# Antibody Fv edits at the interface with a YCII-related domain

The target was a YCII-related domain-containing protein.

Target sequence: MFVLELSYTAPLEAVDALLPDHVAWLDGLYEQGVFLASGRKEPREGGVILAVAGDRARIEEITAGDPFVRAGVCAYRVTEFVATKTAPGLERYRETLG

Starting Fv: VH: QVQLQQSRAELARPGASVKMSCKASGYTLTFGLIQWVKQRPGQALEWIGYIIPGKGLIKNNQKFKDKATLTADKSSSTAYMQLSSLTSDDSAVYYCARAYQDRFYWGQGTTLTVSS VL: DIVLTQSPAILSVTPGDSVSLSCRASQSVHRNLHWYQQRSHESPRLLITYDPQWLSGIPSRFSGNGSGTDFTLNINSVETEDFGMYFCQQFQSNPVTFGGGTKLEIK

Structure prediction before any mutation:
């Protein structure tokens, strides 16, 4: 499982101009079952995405396709973790230490 | 690799106009933000504005609203800045810059000298 | 406009020294601040956007911290190529603004 943290690197007006394209990209990845949850940071400095499918190479390829990255308005940091515990109702995402 | 190649130094008279270029290679300008910055000798950088060619979006610093006009040609991957009604205060080095992935790229600068 | 005040204006050091450069914003910019290096007769170079670990190709001796109004660029064990001008830039509010700079020079 992966935490995708993005930080804005350009003015918010530029980010807002690309936001519809970014949302369409998110929707595609939700439809594929790759993303589980995402949101804006508070204060507004970027966002966080929780990815539940793929390996690190695939996730890095996915983030490179983000319209925000292609336009140069954000940068990503990807953290991989093994989700050994989940909330009730999310057991299908639970992982085991190998 | 992304590279930004700027046009050659310009010498101009007061009242004239000049058009500078910033050509991107190794990447297309589609969806890419290109910003422009001014630096007079011994002074800090001043932000002129940016263009996002893929969105047709242009944003200028209000100080440069009537001075600088930003355009782009996506087919040649080139951004342009036109400076009008030149005065000696417009003598400076002008840079273009953009981010791509985890790097920021700067052009080498175009020196403008305005003299009578 | 958000004013960025950098201090000191000039910092004279010997290679191997560790230094801290200050940038203070007139109002909160959260973490929406860049640090640039500009060597003599060169174009600016972005060192830090929020944290140098977000950028590739930046030497590990550079680090940044701060949020809101107070920001610091740290250079651990200054090397001879590090001498030059350092600018902060905020991108929280339009217009984008830059600090006046700190000159890092050899003692």
């Amino acid at each position: 499982m992966f935490v995708l943290e993005l930080s804005y690197t350009a003015p918010l007006e530029a980010v807002d101009a690309l936001l519809p394209d970014h949302v369409a990209w998110l929707d595609g990845l939700y439809e594929q079952g790759v993303f589980l949850a995402s949101g804006r940071k508070e204060p507004r400095e970027g966002g966080v995405i929780l990815a539940v499918a793929g390996d690190r190479a695939r996730i890095e390829e996915i983030t490179a396709g983000d319209p925000f990255v292609r336009a140069g308005v954000c940068a990503y940091r990807v953290t991989e973790f093994v989700a050994t515990k989940t909330a009730p109702g999310l057991e299908r995402y639970r992982e085991t230490l190998g | 690799q992304v590279q930004l190649q700027q046009s050659r130094a310009e010498l101009a008279r007061p009242g004239a106009s000049v058009k500078m270029s910033c050509k991107a290679s190794g990447y297309t300008l589609t969806f890419g933000l290109i910003q422009w910055v001014k630096q007079r000798p011994g002074q800090a950088l001043e932000w002129i504005g940016y263009i996002i060619p893929g969105k047709g979006l242009i944003k200028n610093n209000q100080k440069f609203k009537d001075k600088a006009t930003l355009t782009a040609d996506k087919s040649s991957s080139t951004a342009y800045m036109q400076l009008s009604s030149l005065t000696s205060d417009d003598s400076a080095v002008y840079y273009c810059a953009r981010a791509y992935q985890d790097r920021f790229y700067w052009g080498q600068g175009t020196t403008l000298t305005v003299s009578s | 406009d958000i004013v960025l005040t950098q201090s000191p204006a000039i910092l004279s050091v010997t290679p191997g020294d560790s230094v801290s450069l200050s940038c203070r914003a007139s109002q909160s910019v959260h973490r929406n601040l860049h640090w640039y290096q500009q060597r003599s007769h060169e174009s600016p170079r972005l060192l830090i956007t929020y944290d140098p670990q977000w950028l590739s190709g930046i030497p590990s001796r550079f680090s940044g911290n701060g949020s809101g109004t107070d920001f610091t660029l740290n250079i651990n064990s200054v090397e001879t190529e590090d001498f030059g001008m350092y600018f902060c830039q905020q991108f929280q509010s339009n217009p984008v603004t830059f600090g006046g700079g700190t000159k890092l020079e050899i003692k």

All structures and binding effects described here were computed, not measured.

## CDR-H2 and CDR-L3 near the target's Leu12 and Glu13

The first mutant carried H:K59V (H: and L: mark the binder's heavy and light chains, each numbered sequentially; target residues have no prefix). H:Lys59 had rested against Glu13 and formed a salt bridge with it. Of the starting design and the mutant, neither was predicted to be the better binder, so the start remained the current lead. Valine only grazed Glu13, while H:Tyr50 gained contact with Pro11 and H:Phe104 left Thr9. The salt bridge probably contributed little, or its loss was offset.

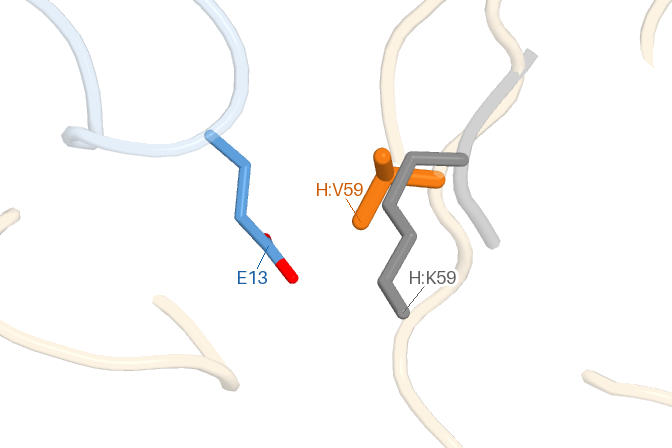
H:K59V beside Glu13, with the old side chain in gray, the new one in orange and the target in blue. Here and below, any dashes link polar atoms that lie close in one sampled model; only those that persist from model to model count as bonds in the text.

L:Q92Y replaced a glutamine that had no persistent contact with the target. Incorporating it did not alter predicted affinity, and it was not kept. Tyrosine also failed to engage the target, which may explain the tolerance. Elsewhere, L:Arg31 gained a salt bridge to Glu45 and H:Phe104 lost contact with Thr9.

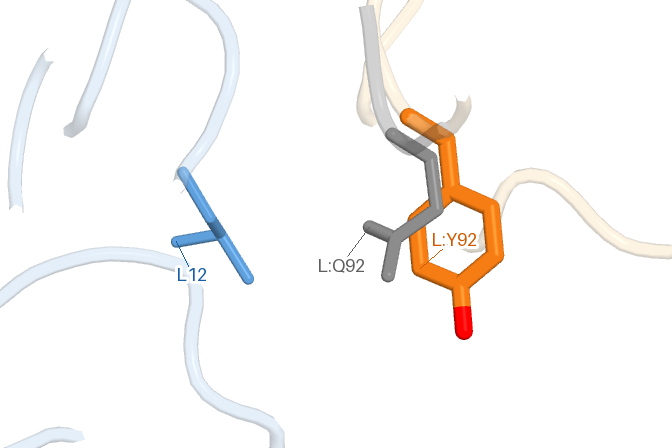
L:Q92Y, shown with Leu12 of the target.

## CDR-H1 against Arg70 and Ala71

H:L33R changed a leucine whose backbone was hydrogen-bonded to the backbone of Ala71. This mutant was flagged as probably far looser than the current lead, and leucine was retained. Arginine could not be placed reliably, leaving no new contacts to interpret. A long, charged side chain may fit poorly where the two backbones approach so closely among mostly small, nonpolar residues.

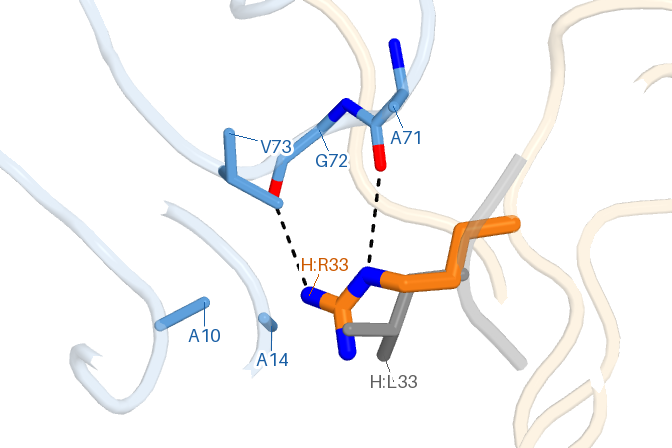
H:L33R with target residues Ala10, Ala14, Ala71, Gly72 and Val73.

H:G32A added a methyl group to the adjacent glycine, which lightly touched Arg70 and Ala71. Neither the mutant nor the current lead emerged as the better predicted binder, and glycine stayed. Alanine made the same marginal contacts, suggesting that the methyl group had room but added nothing useful.

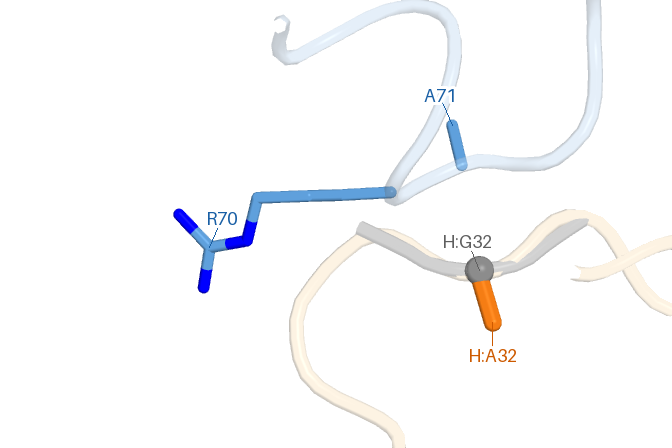
H:G32A next to Arg70 and Ala71 of the target.

## The light chain between Ser7–Pro11 and Glu45

L:R31Y replaced a CDR-L1 arginine that lay against Glu45 and hydrogen-bonded to it through its own backbone. The edit reduced predicted affinity and was dropped. Tyrosine still leaned on Glu45, but the hydrogen bond disappeared, as did the contact between L:His30 and Glu45. A flexible, positive side chain probably suited this acidic partner better than a neutral ring.

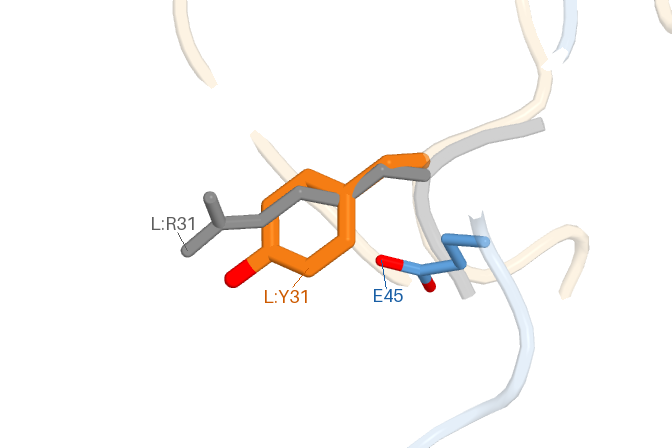
L:R31Y beside the target's Glu45.

L:N32R altered the next residue, an asparagine that only brushed Tyr8, Arg44 and Glu45. The prediction marked this mutant as probably tighter, and it became the current lead. The new arginine hydrogen-bonded to the backbone of Ala10. L:Arg31 exchanged its backbone hydrogen bond for a salt bridge with Glu45, and L:His30 lost contact with Pro43 and Glu45. L:Asp51 gained a hydrogen bond to Ser7 but also came near the like charge of Glu45. Arginine's length plausibly let it reach a backbone carbonyl that asparagine could not, although the surrounding rearrangement may also have contributed.

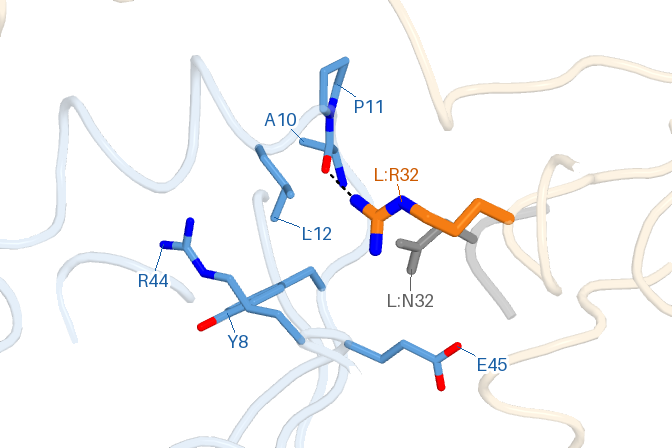
L:N32R among target residues Tyr8, Ala10, Pro11, Leu12, Arg44 and Glu45.

L:V96P substituted a CDR-L3 valine in faint contact with Pro11. Between this mutant and the current lead, the computation favored neither, so valine was kept. Proline made no lasting contact. L:Arg32 switched its hydrogen bond from the Ala10 backbone to that of Arg44, L:Asp51 moved away from Ser7 and Glu45, and H:Lys59 and H:Tyr100 met Glu13 and Arg70, respectively. These shifts apparently balanced out.

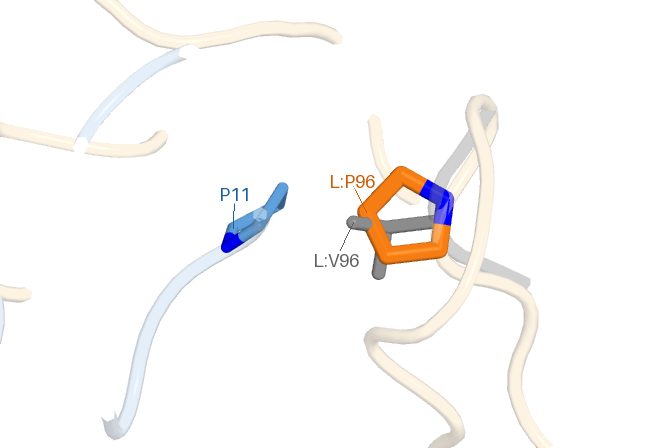
L:V96P, shown with Pro11 of the target.

L:D51I removed the CDR-L2 aspartate that bonded to Ser7 and sat close to Glu45. Incorporating it left modelled affinity about the same, and it was not carried forward. Isoleucine found no stable partner, and L:Arg32 again moved from Ala10 to Arg44. Relief of charge repulsion may have compensated for the lost hydrogen bond.

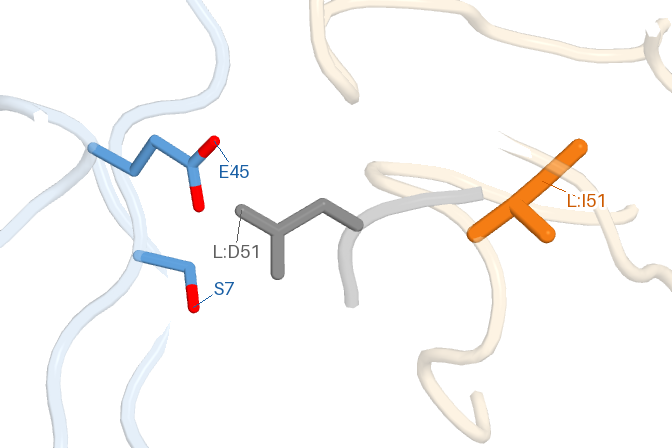
L:D51I with target residues Ser7 and Glu45.

## CDR-H1 and the light-chain contact at Thr9

H:G32Q placed a longer, polar side chain on the glycine that skimmed Arg70 and Ala71. The mutant was flagged as probably tighter in the prediction and became the current lead, retaining L:N32R. Glutamine itself still only skimmed those residues. Across the interface, L:His34 settled against Thr9 and hydrogen-bonded to its backbone, and L:Arg32 shifted from Ala10 to Arg44. The hydrogen bonds from H:Arg98 to the Arg70 backbone and from L:Asp51 to Ser7 were lost. Local contacts did not explain the gain, and because alanine had been neutral here, simply replacing a flexible glycine was unlikely to be enough.

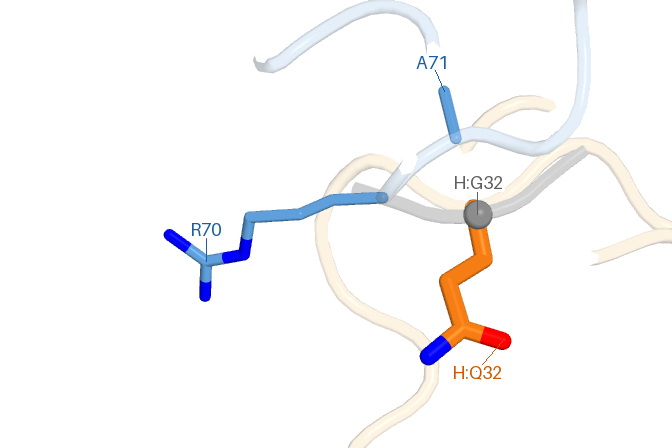
H:G32Q beside Arg70 and Ala71 of the target.

## The Glu13–Ala17 helix, Thr9 and the β-strands

The next mutant combined H:L57I and L:H34L. H:Leu57 had grazed Glu13, Ala14 and Ala17, while L:His34 held Thr9 through packing and a hydrogen bond. Of the two designs, the current lead was the better predicted binder, and both edits were discarded. H:Ile57 grazed only Ala17, and L:Leu34 had no consistent contact. Nearby packing also shifted, with H:Ile52 moving from Ala14 to Leu18 and L:Tyr50 leaving Glu45. Losing Thr9 was a plausible cause, since a leucine side chain cannot hydrogen-bond, but neither edit was tested alone.

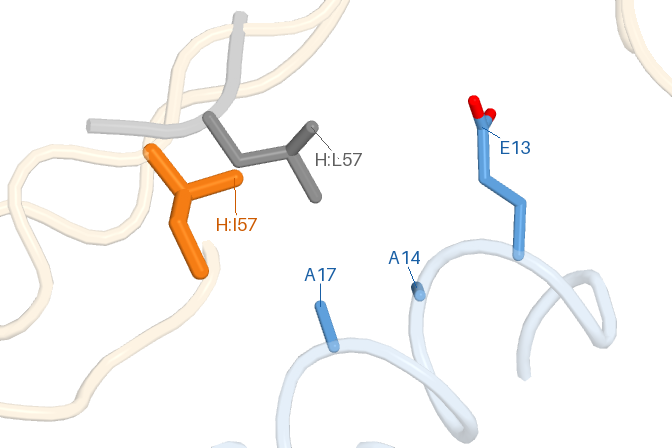
H:L57I with target residues Glu13, Ala14 and Ala17.

H:I52V was paired with L:W54D. H:Ile52 had rested on Ala14, and L:Trp54 had covered the strand residues Glu5, Ser7, Tyr76 and Arg77. Together the edits reduced predicted affinity and were not kept. Neither new residue maintained contact with the target, and L:Tyr50 lost its hydrogen bond to the Tyr8 backbone and its packing against Glu45. Both side chains were probably too short, and aspartate lacked tryptophan's broad, flat face, though their shares of the loss could not be separated.

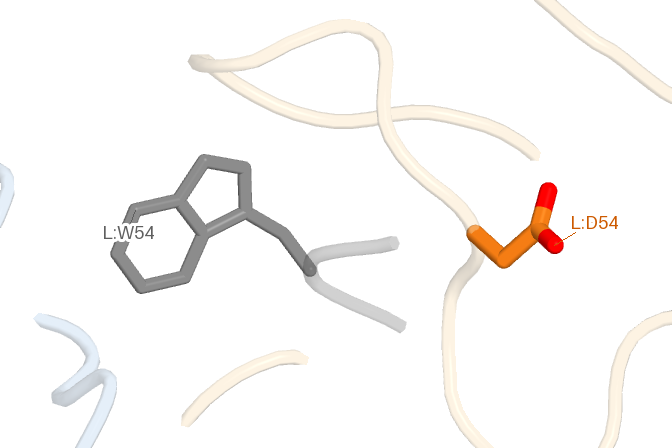
L:W54D, with the previous binder overlaid on the new pose and no target residue near enough to draw.

H:D102W enlarged a CDR-H3 aspartate that just reached Ala75. It was predicted to be probably looser than the current lead and was set aside. Tryptophan packed against Thr9 and Ala75, and H:Phe31 met Arg70. However, L:His34 lost its hydrogen bond to Thr9, L:Arg32 returned to Ala10, and H:Ile52 traded Ala14 for Leu18. The bulky ring may have disturbed the arrangement around Thr9 by more than its added packing could repay.

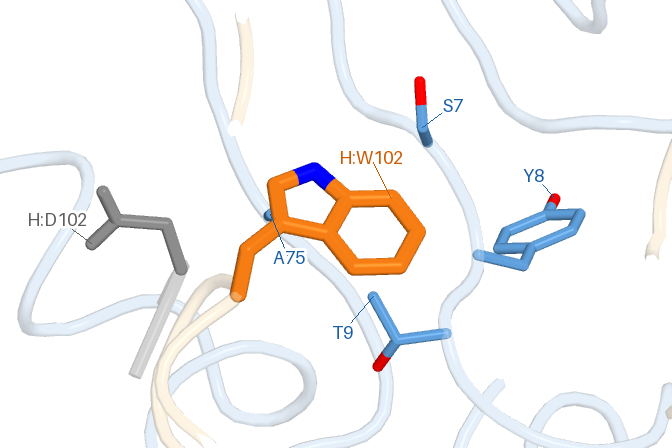
H:D102W among target residues Ser7, Tyr8, Thr9 and Ala75.

## CDR-L3 at Glu13 and CDR-H3 at Val69

L:N94D put a negative charge in place of an asparagine that hydrogen-bonded to Glu13. Neither design was the better binder in the model, and the current lead stood. Aspartate lost the bond and sat near the like charge of Glu13. L:Arg31 also lost its packing against Glu45, and L:Tyr50 its contacts with Ser7 and Tyr8. These changes looked unfavorable and did not account for the neutral result.

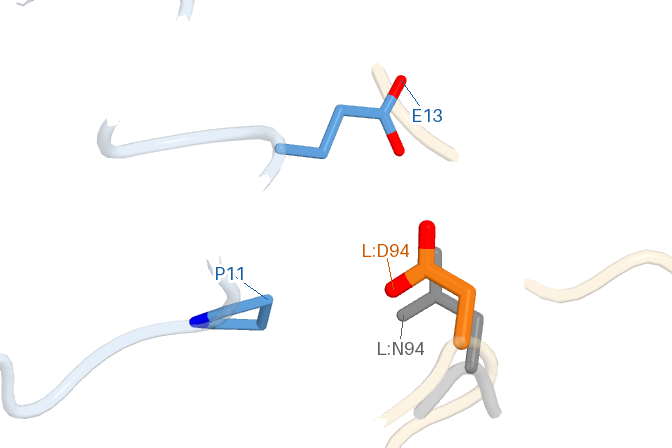
L:N94D with Pro11 and Glu13 of the target.

H:Q101G and L:P95N were introduced together. H:Gln101 had packed against Val69 and hydrogen-bonded to the Tyr76 backbone, whereas L:Pro95 had no regular target contact. Incorporating the pair boosted predicted affinity, and both edits joined the current lead. H:Gly101 formed a backbone-to-backbone hydrogen bond with Val69, and neighboring H:Tyr100 bonded to the backbone of Ala64. L:Asn95 remained unengaged. H:Ile52 replaced H:Lys55 against Leu18, H:Leu57 reached Glu13, and L:Arg32 left Leu12. Glycine may have let CDR-H3 lie closer to the target, but an indirect effect of removing the light-chain proline could not be excluded.

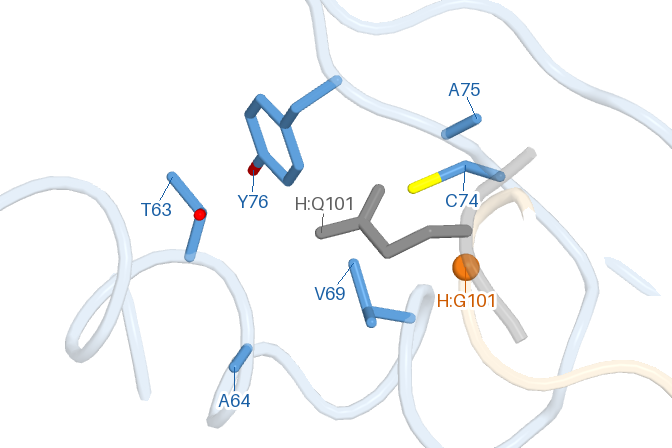
H:Q101G with target residues Thr63, Ala64, Val69, Cys74, Ala75 and Tyr76.

## CDR-H2 along the Glu13–Asp21 helix

H:K55H was combined with H:L57K. H:Lys55 had lain against Ala17 and formed a salt bridge with Asp21, and H:Leu57 had packed against Glu13. The computation flagged the pair as probably looser than the current lead, and neither edit was adopted. H:His55 contacted Leu18 and hydrogen-bonded to Asp21, while H:Lys57 lay along Glu13 and Ala17 and formed a salt bridge with Glu13. That bridge may have been worth less than the one lost at Asp21, consistent with the neutral H:K59V result, although the edits were not isolated.

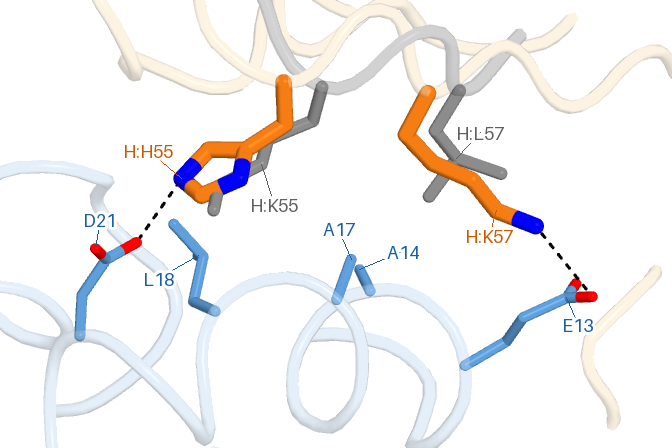
H:K55H and H:L57K with target residues Glu13, Ala14, Ala17, Leu18 and Asp21.

## The whole interface

The best design carried L:N32R, H:G32Q, H:Q101G and L:P95N. It was predicted to bind far better than the start, and its interface was modelled with confidence.

Final Fv: VH: QVQLQQSRAELARPGASVKMSCKASGYTLTFQLIQWVKQRPGQALEWIGYIIPGKGLIKNNQKFKDKATLTADKSSSTAYMQLSSLTSDDSAVYYCARAYGDRFYWGQGTTLTVSS VL: DIVLTQSPAILSVTPGDSVSLSCRASQSVHRRLHWYQQRSHESPRLLITYDPQWLSGIPSRFSGNGSGTDFTLNINSVETEDFGMYFCQQFQSNNVTFGGGTKLEIK

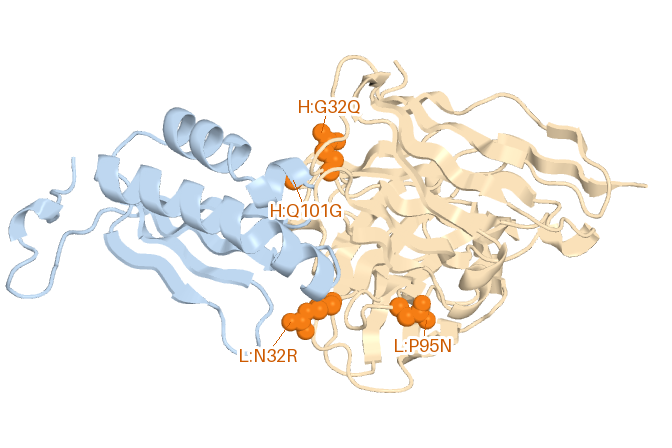
The final complex, with the target in pale blue, the binder in pale orange and side chains that differ from the start as orange spheres.

The predictions favored a binder that hydrogen-bonded to the target's backbone at several sites. On the light chain, they preferred long, positive side chains at L:Arg31 and L:Arg32, facing the Arg44–Glu45 loop. Paired edits also pointed to a hydrogen-bonding ring at L:His34 for Thr9 and a large aromatic at L:Trp54 over the strands. L:Tyr50 and L:Phe91 supplied further aromatic packing along Ser7–Pro11 but were never varied.

On the heavy chain, the predictions favored nonpolar H:Leu33 beside Ala71 and, for unclear reasons, H:Gln32. Evidence from paired edits supported a minimal residue at H:Gly101, next to the H:Tyr100 contacts with Ala64, Val69 and Arg70. It likewise supported aliphatic H:Ile52 and H:Leu57 along the helix, with positive H:Lys55 facing Asp21.

The predictions argued most strongly against arginine in place of H:Leu33. They also disfavored tyrosine at L:Arg31, tryptophan at H:Asp102, and combinations that gave up the Thr9 hydrogen bond, the strand packing or the Asp21 salt bridge. Charge pairing with Glu13 appeared to matter little, and added bulk did not reliably improve predicted binding.